Student: How can an antibody grip a site that mixes greasy side chains with polar backbone groups that water already satisfies? The target is a KTSC domain-containing protein from Paenibacillus.

Target sequence: MKSNVLFIASKQIQYVHYDESNLKLVVHYADGKQDAFSSISSSWFEQLMHSDNQYDDVMKLSEGLLNGSLKKRHEHV

Starting antibody Fv: VH: EVQLVQSGAEVKKPGESLKISCKGSGYSFADYWVGWVRQMPGKGLEWMGIIDPSDGFIRYSPSFQGQVTISADKSITTAYLQWSSLKASDTAMYYCARLAKVRLTFSFDLWGQGTLVTVSS VL: DIVMTQTPLSSPVTLGQPASISCRSSQSLGGRRSGDALSWLQQRPGQPPRLLIYEASKRFSGVPDRFSGSGAGTDFTLKISRVEAEDVGVYYCMQTLLTPFTFGGGTKVEIK

This is the structural model for those sequences.
């Protein structure tokens, strides 16, 4: 799977776009803002697709509580 | 009034090209994704793909990837569906529809009237 | 891809009697604090589809209250409490959670 769009059932997040080739996730918010996250594994996105609360799982990215891809990105910045 | 108006019916021969249109009016066109749906004679609905008119981002159904081109021109509030070389199996009704977030989830809340495409050998 | 399985294929009903249509998805369409991304569409003969039910159970604007949707997760139902002549047509469930978006196979409601 190269690229997928997941439309999230929340008022704050419209959808997320996952680019598997580049391991990049872009979160599209209701206010038009976007956040981009690198080094997001395909297994993380698979878990998100089946999550009971997709909104909470996406919001954890902004808090830096997610898998090792966020630790690697933070260390590099 | 809020509507999607599609171009008229087409009668074509195999191998010809075709571009059909879907014009949105009465709403902020670029704020909503536009999807295309095929209905073969006597059959159900098939999602072909969707476009975000604001930046031109497209997601195709795997069944239609490489078979059609979806595009949009937000300056004239119009989405398009295009074939470079039609086949007889492309004979179908084609609908455009607007994807909107109605409360928490997205739904296709507005549908065009359909464009009948007939491809006869 | 999320597979949508719809039953029955055909539902002949007597005017004024109820009809019930089932839709099952191959994976959950929602969660505990999210809505279910499941829609019901009506297609009358010779007409484009129209939205009846969104978010599994919520009636879209202008839809009569004889239409109701229920269910969550993977199992969903559309009910017509008393079928009228204008309800003849084909009904589709559709998921809009994850691309590629997918439809159920359709259920033809007809008057017998």
């Amino acid at each position: 799977m190269k690229s997928n769009v997941l439309f999230i059932a929340s008022k704050q997040i419209q959808y997320v776009h996952y680019d598997e080739s580049n391991l990049k996730l872009v979160v599209h918010y209701a206010d038009g803002k976007q956040d981009a996250f690198s080094s997001i594994s395909s297994s993380w996105f698979e878990q998100l697709m089946h999550s009971d609360n997709q909104y909470d799982d996406v919001m954890k990215l902004s808090e830096g509580l997610l898998n090792g891809s966020l630790k690697k990105r933070h260390e590099h910045v | 009034e809020v509507q999607l108006v599609q171009s008229g019916a087409e009668v074509k021969k195999p191998g010809e090209s075709l571009k059909i249109s879907c014009k949105g009016s009465g709403y902020s066109f670029a704020d909503y994704w536009v999807g295309w749906v095929r209905q073969m004679p006597g059959k159900g609905l098939e999602w072909m793909g969707i476009i975000d008119p604001s930046d031109g981002f497209i997601r195709y159904s795997p069944s239609f990837q490489g078979q059609v081109t979806i595009s949009a021109d937000k300056s004239i509030t119009t989405a398009y569906l295009q074939w470079s070389s039609l086949k007889a199996s492309d004979t179908a009704m084609y609908y455009c529809a607007r994807l909107a977030k109605v409360r928490l989830t997205f739904s296709f809340d507005l549908w065009g009237q359909g464009t009948l495409v007939t491809v006869s050998s | 891809d999320i597979v949508m399985t719809q039953t029955p294929l055909s539902s002949p009903v007597t005017l004024g009697q109820p009809a019930s249509i089932s839709c099952r998805s191959s994976q959950s369409l929602g969660g505990r604090r999210s809505g279910d991304a499941l829609s019901w569409l009506q297609q009358r003969p010779g007409q484009p589809p129209r939205l009846l039910i969104y978010e599994a159970s919520k009636r879209f604007s202008g839809v009569p209250d004889r239409f109701s949707g229920s269910g969550a997760g993977t199992d969903f139902t559309l009910k017509i409490s008393r079928v009228e002549a204008e309800d003849v047509g084909v009904y589709y469930c559709m998921q809009t959670l994850l691309t590629p978006f997918t439809f159920g196979g359709g259920t033809k409601v007809e008057i017998k």

Tutor: It must cover the former and offer hydrogen bonds to the latter. All structures and binding effects here are a prediction model's presumably reasonable guesses, not measurements. Numbering runs sequentially along each chain. Binder residues are marked heavy or light; the rest are the target's.

Student: The start has no reliable pose, so its contacts are unknown. Does tyrosine in place of light Thr99 hurt or help?

Tutor: It hurts predicted binding. The pose stays uncertain, so no contact explains why.

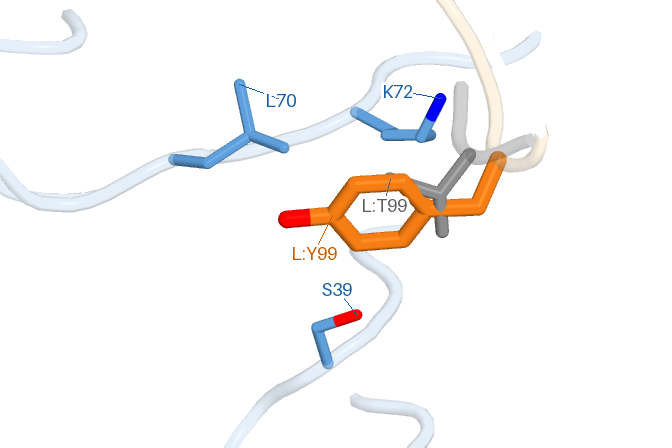
Tyrosine in place of light Thr99 near target Ser39, Leu70 and Lys72, with the old binder laid onto the new pose (old side chain gray, new orange, target blue). Throughout, dashed lines are the polar contacts of just the one model drawn; the text counts only contacts that most of the models share.

Student: With threonine in place of heavy Trp33 and tryptophan in place of light Leu98, is binding tighter?

Tutor: No, it is predicted weaker, again without a dependable pose. Neither replacement can be singled out.

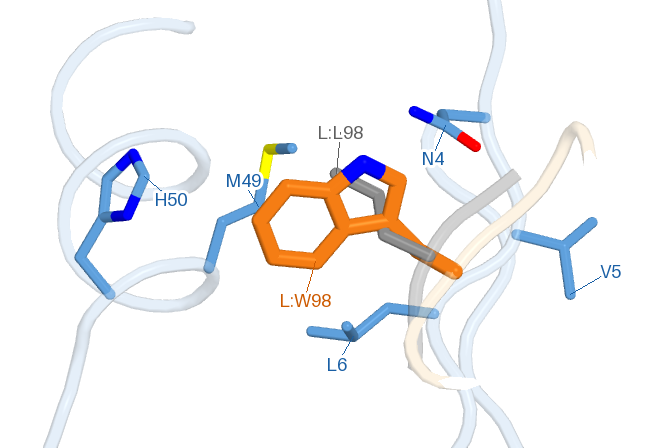
Tryptophan in place of light Leu98, with target Asn4, Leu6 and Met49.

Student: Is tyrosine in place of light Leu98 favourable?

Tutor: No, it is predicted unfavourable, with the contacts still unresolved. The start remains the best design so far.

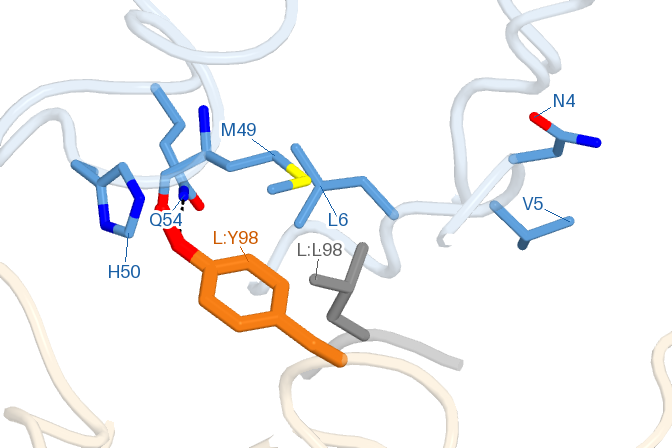
Tyrosine in place of light Leu98, with target Leu6, Met49 and His50.

Student: Is the candidate with isoleucine in place of light Leu98 the better binder?

Tutor: Yes, predicted better, and it carries forward. A credible pose appears, with light Ile98 against Asn4 and Leu6 on a strand and Phe45 and Met49 on a helix. Isoleucine matches leucine in size but branches nearer the backbone, so shape probably matters.

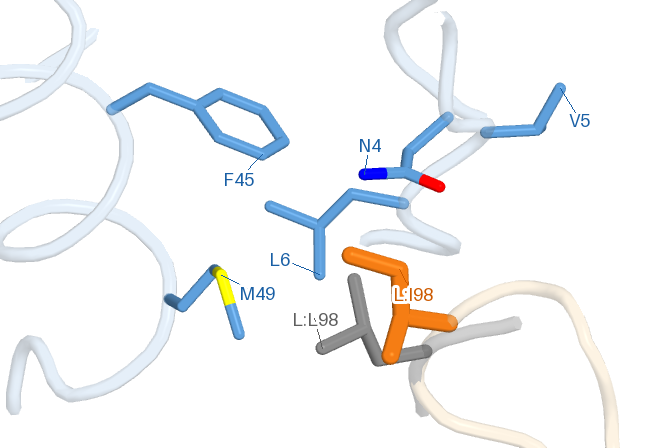
Isoleucine in place of light Leu98, with target Asn4, Leu6, Phe45 and Met49.

Student: Light Thr99 hydrogen-bonds to Val5's backbone, partly through its own backbone; heavy Asp55 has no consistent contact. Would tyrosine and valine in their respective places disrupt binding?

Tutor: Yes, modelled binding is severely disrupted, and the pose becomes uncertain. Tyrosine may upset the backbone pairing, though valine could contribute.

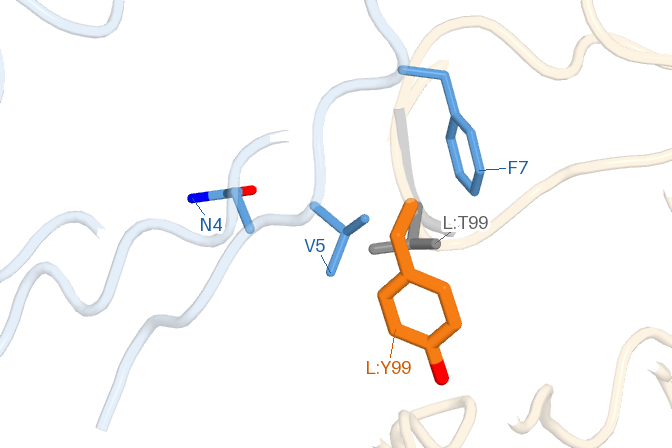
Tyrosine in place of light Thr99, with target Asn4, Val5 and Phe7.

Student: Heavy Lys101 hydrogen-bonds to the backbone of Ile8, Ser10 and Ile13. Does glutamine in its place, with threonine in place of heavy Asp55, sacrifice strength?

Tutor: Yes, much predicted strength is sacrificed, and no clear pose remains. Lysine's charged tip can serve several carbonyls at once, which neutral glutamine probably cannot match, although this candidate doesn't isolate it.

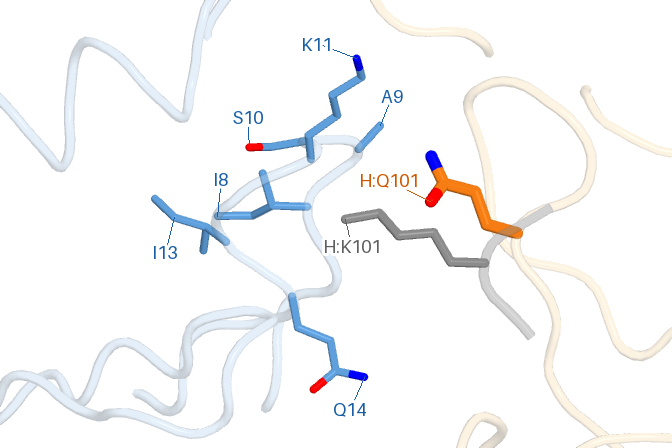
Glutamine in place of heavy Lys101, with target Ile8, Ser10 and Ile13.

Student: Light Gly31 grazes Ser51 and Asp52; light Leu97 rests on Leu6 and pairs backbones with Phe7. Does glutamine in place of the glycine, with tryptophan in place of the leucine, help or hurt?

Tutor: It hurts predicted binding greatly, leaving no trustworthy pose. Either larger side chain might crowd the interface.

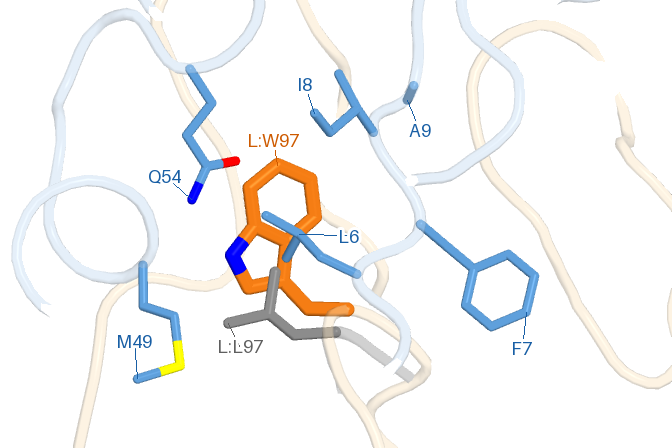
Tryptophan in place of light Leu97, with target Leu6, Phe7 and Met49.

Student: Heavy Phe106 lies against Phe7. Does arginine in its place, with alanine in place of light Gly31, tighten binding?

Tutor: No, computed binding is far weaker and the pose unresolved. Trading an aromatic contact for a charge is plausibly costly, but so is losing glycine's flexibility.

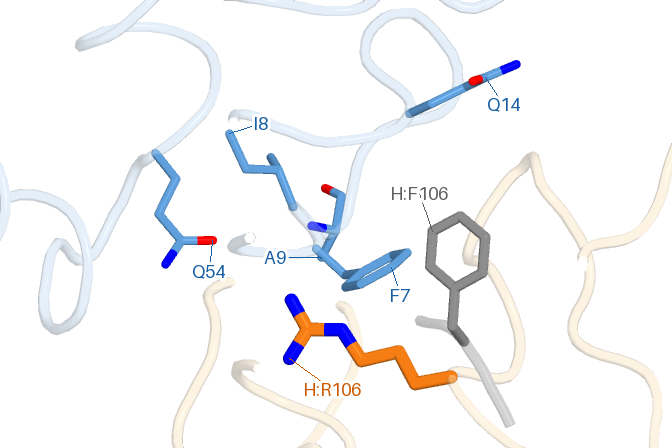
Arginine in place of heavy Phe106, with target Phe7 and Gln14.

Student: Light Arg32 and light Arg33 brush Asp52, the latter also Asn53. Are serine and glycine in their respective places favourable?

Tutor: Neutral in the prediction, and not kept. The serine still brushes Asp52, while the glycine makes no lasting contact. Heavy Lys101 loses its hydrogen bond to Ile8's backbone, and light Ser34 its bond to Ser51's. The arginines seem to add little despite the nearby acid.

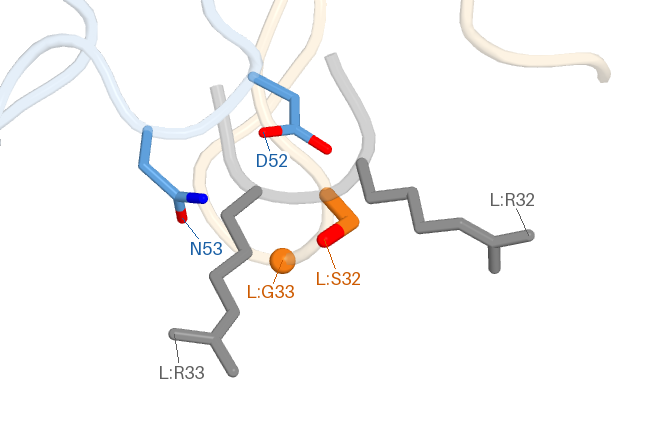
Serine and glycine in place of light Arg32 and Arg33, with target Asp52 and Asn53.

Student: Heavy Trp33 sits against Phe7 and Tyr15. Does phenylalanine in its place make a better binder?

Tutor: No, predicted far worse, without a settled pose. The smaller ring probably cannot span both target aromatics as tryptophan does.

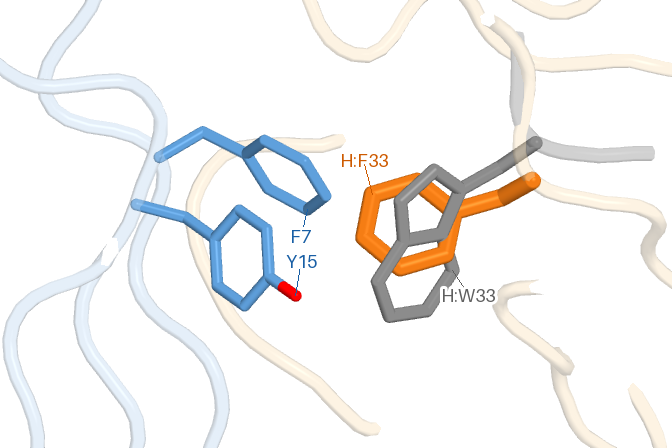
Phenylalanine in place of heavy Trp33, with target Phe7 and Tyr15.

Student: Heavy Phe57 covers Val5 and His17; light Ser34 hydrogen-bonds to the backbone of Ser51 and Asp52. Would leucine and arginine in their respective places disrupt binding?

Tutor: No, they greatly enhance predicted binding, and both carry forward. Light Arg34 lies along Ala9 and Gln54, hydrogen-bonding to Gln54 and the backbone of Met49 and Ser51. Heavy Leu57 only skims Val5, Tyr15 and His17, while heavy Trp33 gains contact with Val5. Arginine's reach may suit the carbonyls at the helix end, but either replacement could drive the gain.

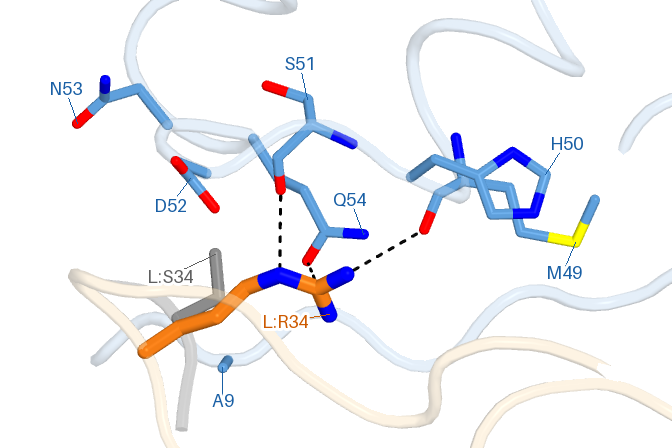
Arginine in place of light Ser34, with target Ala9, Met49, Ser51 and Gln54.

Student: Light Ile98 meets Asn4, Leu6, Phe45 and Met49; light Pro100 just reaches Asn4. Do phenylalanine and threonine in their respective places sacrifice strength?

Tutor: Yes, predicted strength falls sharply, and the pose is doubtful. The ring may fit poorly, or losing proline may loosen the loop.

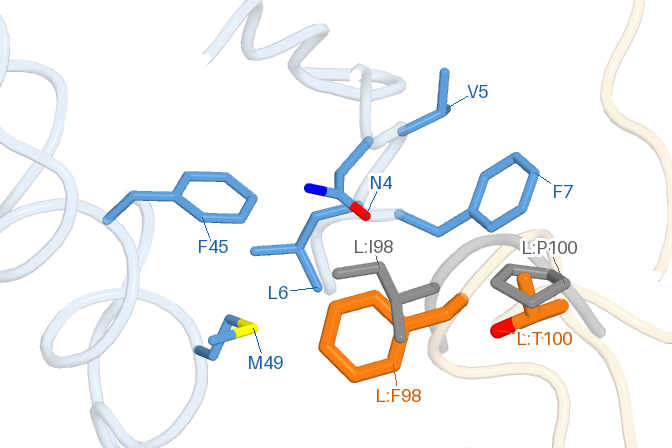
Phenylalanine and threonine in place of light Ile98 and Pro100, with target Asn4, Leu6, Phe45 and Met49.

Student: Heavy Asp55 now grazes Tyr15, His28, Gln34 and His76; light Gly35 has no stable contact. Do threonine and proline in their respective places hurt or help?

Tutor: They help predicted binding, giving the best design so far. Heavy Thr55 settles against His76, while light Pro35 and heavy Leu104 both gain packing with Ala9. Proline may also stiffen its loop, though the credit cannot be divided. Tolerance of this threonine suggests that losing heavy Lys101 causes the earlier drop.

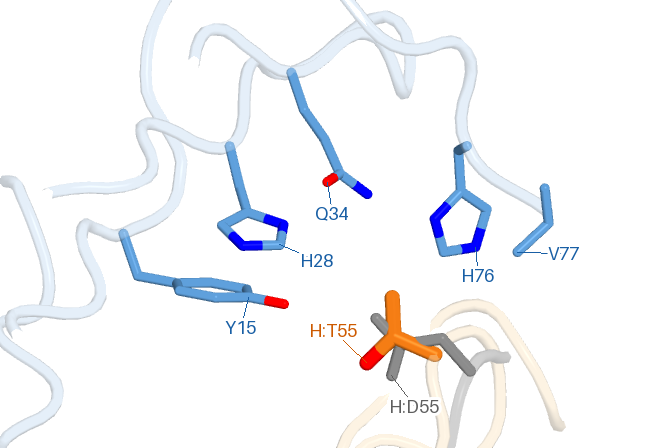
Threonine in place of heavy Asp55, with target Tyr15, His28, Gln34 and His76.

Student: Light Arg33 skims Asp52, and light Ile98 still bridges strand and helix. With lysine and tryptophan in their respective places, is binding tighter?

Tutor: No, it is predicted far weaker. The lysine still skims Asp52, but the tryptophan keeps only Leu6 and Met49, losing Asn4 and Phe45, and light Pro35 loses Ala9. An oversized ring is the likelier cause.

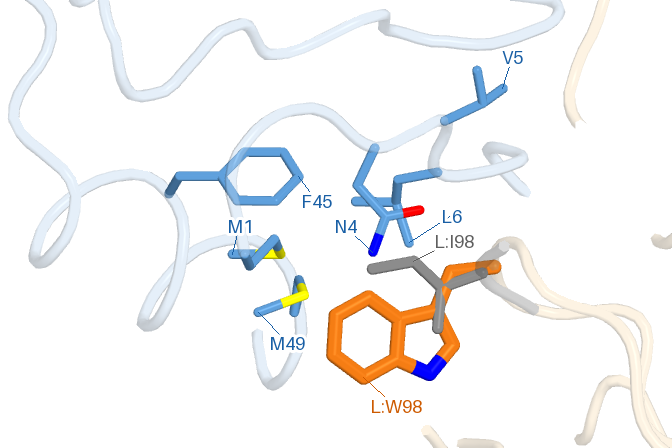
Tryptophan in place of light Ile98, with target Asn4, Leu6, Phe45 and Met49.

Student: Heavy Phe106 now touches Phe7 and Gln14. Is tryptophan in its place favourable?

Tutor: It is predicted neither favourable nor harmful, so phenylalanine stays. Tryptophan keeps both contacts and hydrogen-bonds to Gln14's backbone, but heavy Lys101 loses its bond to Ile8. These may cancel.

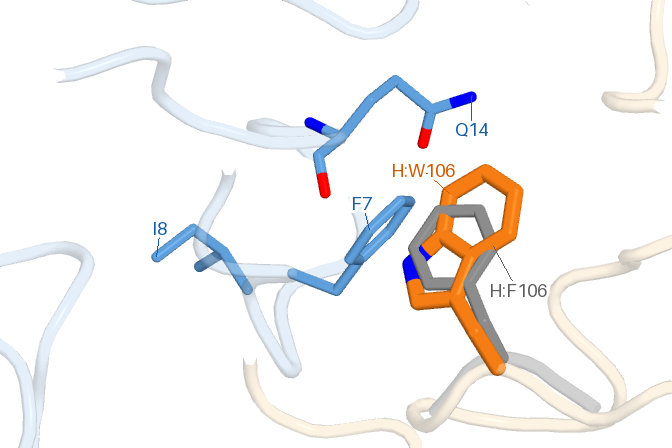
Tryptophan in place of heavy Phe106, with target Phe7, Ile8 and Gln14.

Student: Light Gly31 brushes Asp52, and light Phe101 leans on Phe7. Is the candidate with lysine and tryptophan in their respective places better?

Tutor: No, predicted far worse, with no reliable pose. Every candidate replacing this glycine fares badly, but always alongside another replacement; here tryptophan might crowd Phe7.

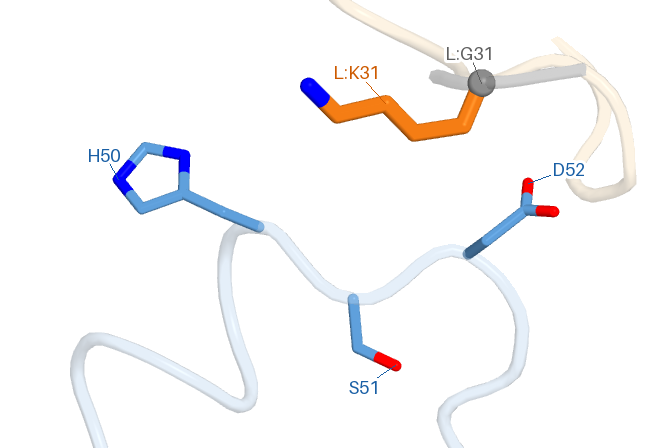
Lysine in place of light Gly31, with target His50, Ser51 and Asp52.

Student: Would threonine in place of light Arg33, with its glancing contact to Asp52, disrupt binding?

Tutor: No, modelled binding looks undisturbed, and arginine stays. Threonine hydrogen-bonds to Asp52's backbone, perhaps merely replacing a bond to water.

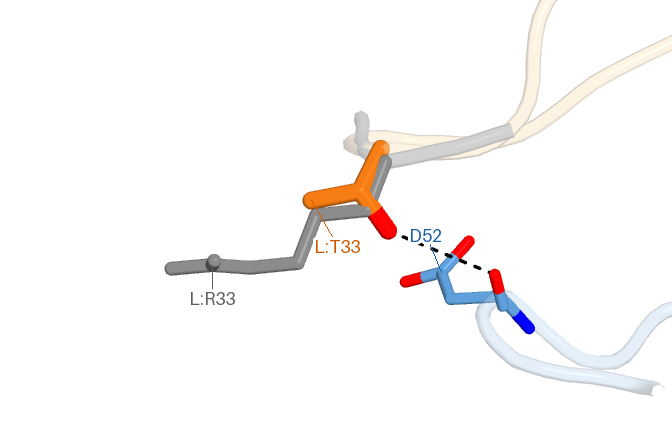
Threonine in place of light Arg33, with target Asp52.

Student: Which design is best overall?

Tutor: The one combining heavy Thr55 and Leu57 with light Arg34, Pro35 and Ile98. It is predicted to bind far better than the start, with a confidently modelled interface.

Its sequence: VH: EVQLVQSGAEVKKPGESLKISCKGSGYSFADYWVGWVRQMPGKGLEWMGIIDPSTGLIRYSPSFQGQVTISADKSITTAYLQWSSLKASDTAMYYCARLAKVRLTFSFDLWGQGTLVTVSS VL: DIVMTQTPLSSPVTLGQPASISCRSSQSLGGRRRPDALSWLQQRPGQPPRLLIYEASKRFSGVPDRFSGSGAGTDFTLKISRVEAEDVGVYYCMQTLITPFTFGGGTKVEIK

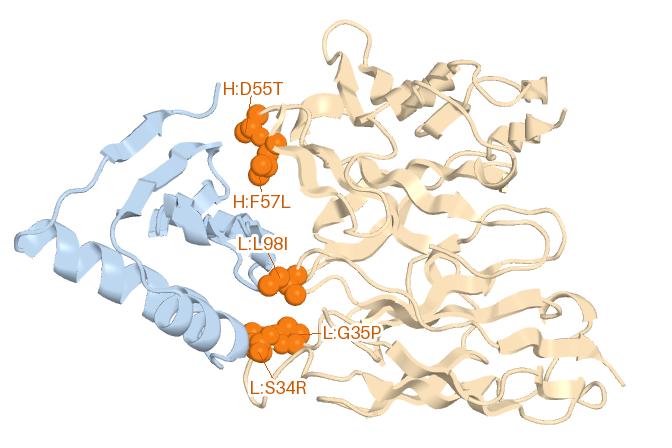
The whole final complex, with the target pale blue, the binder pale orange and side chains differing from the start as orange spheres.

Student: What does this target want from a binder?

Tutor: The predictions favour a hydrophobic enclosure for Phe7, built from heavy Trp33, Leu99 and Phe106 and light Phe101, with the tryptophan also reaching Val5 and Tyr15. Light Leu97 and Thr99 pair backbones with the target strand, and between them light Ile98 offers a compact, branched side chain to Leu6, Phe45 and Met49.

They also favour long, positive donors for the target's backbone: heavy Lys101 at Ile8, Ser10 and Ile13, and light Arg34 at Met49 and Ser51. Modest side chains complete the packing, with heavy Thr55 on His76, heavy Leu57 on His17 and light Pro35 on Ala9. The support for these positions comes from paired replacements.

Positive charge at light positions 32 and 33 appears dispensable. The predictions argue against aromatics at light positions 98 and 99, against shrinking heavy Trp33 and, less certainly, against replacing heavy Lys101 or light Gly31 or putting a charge beside Phe7.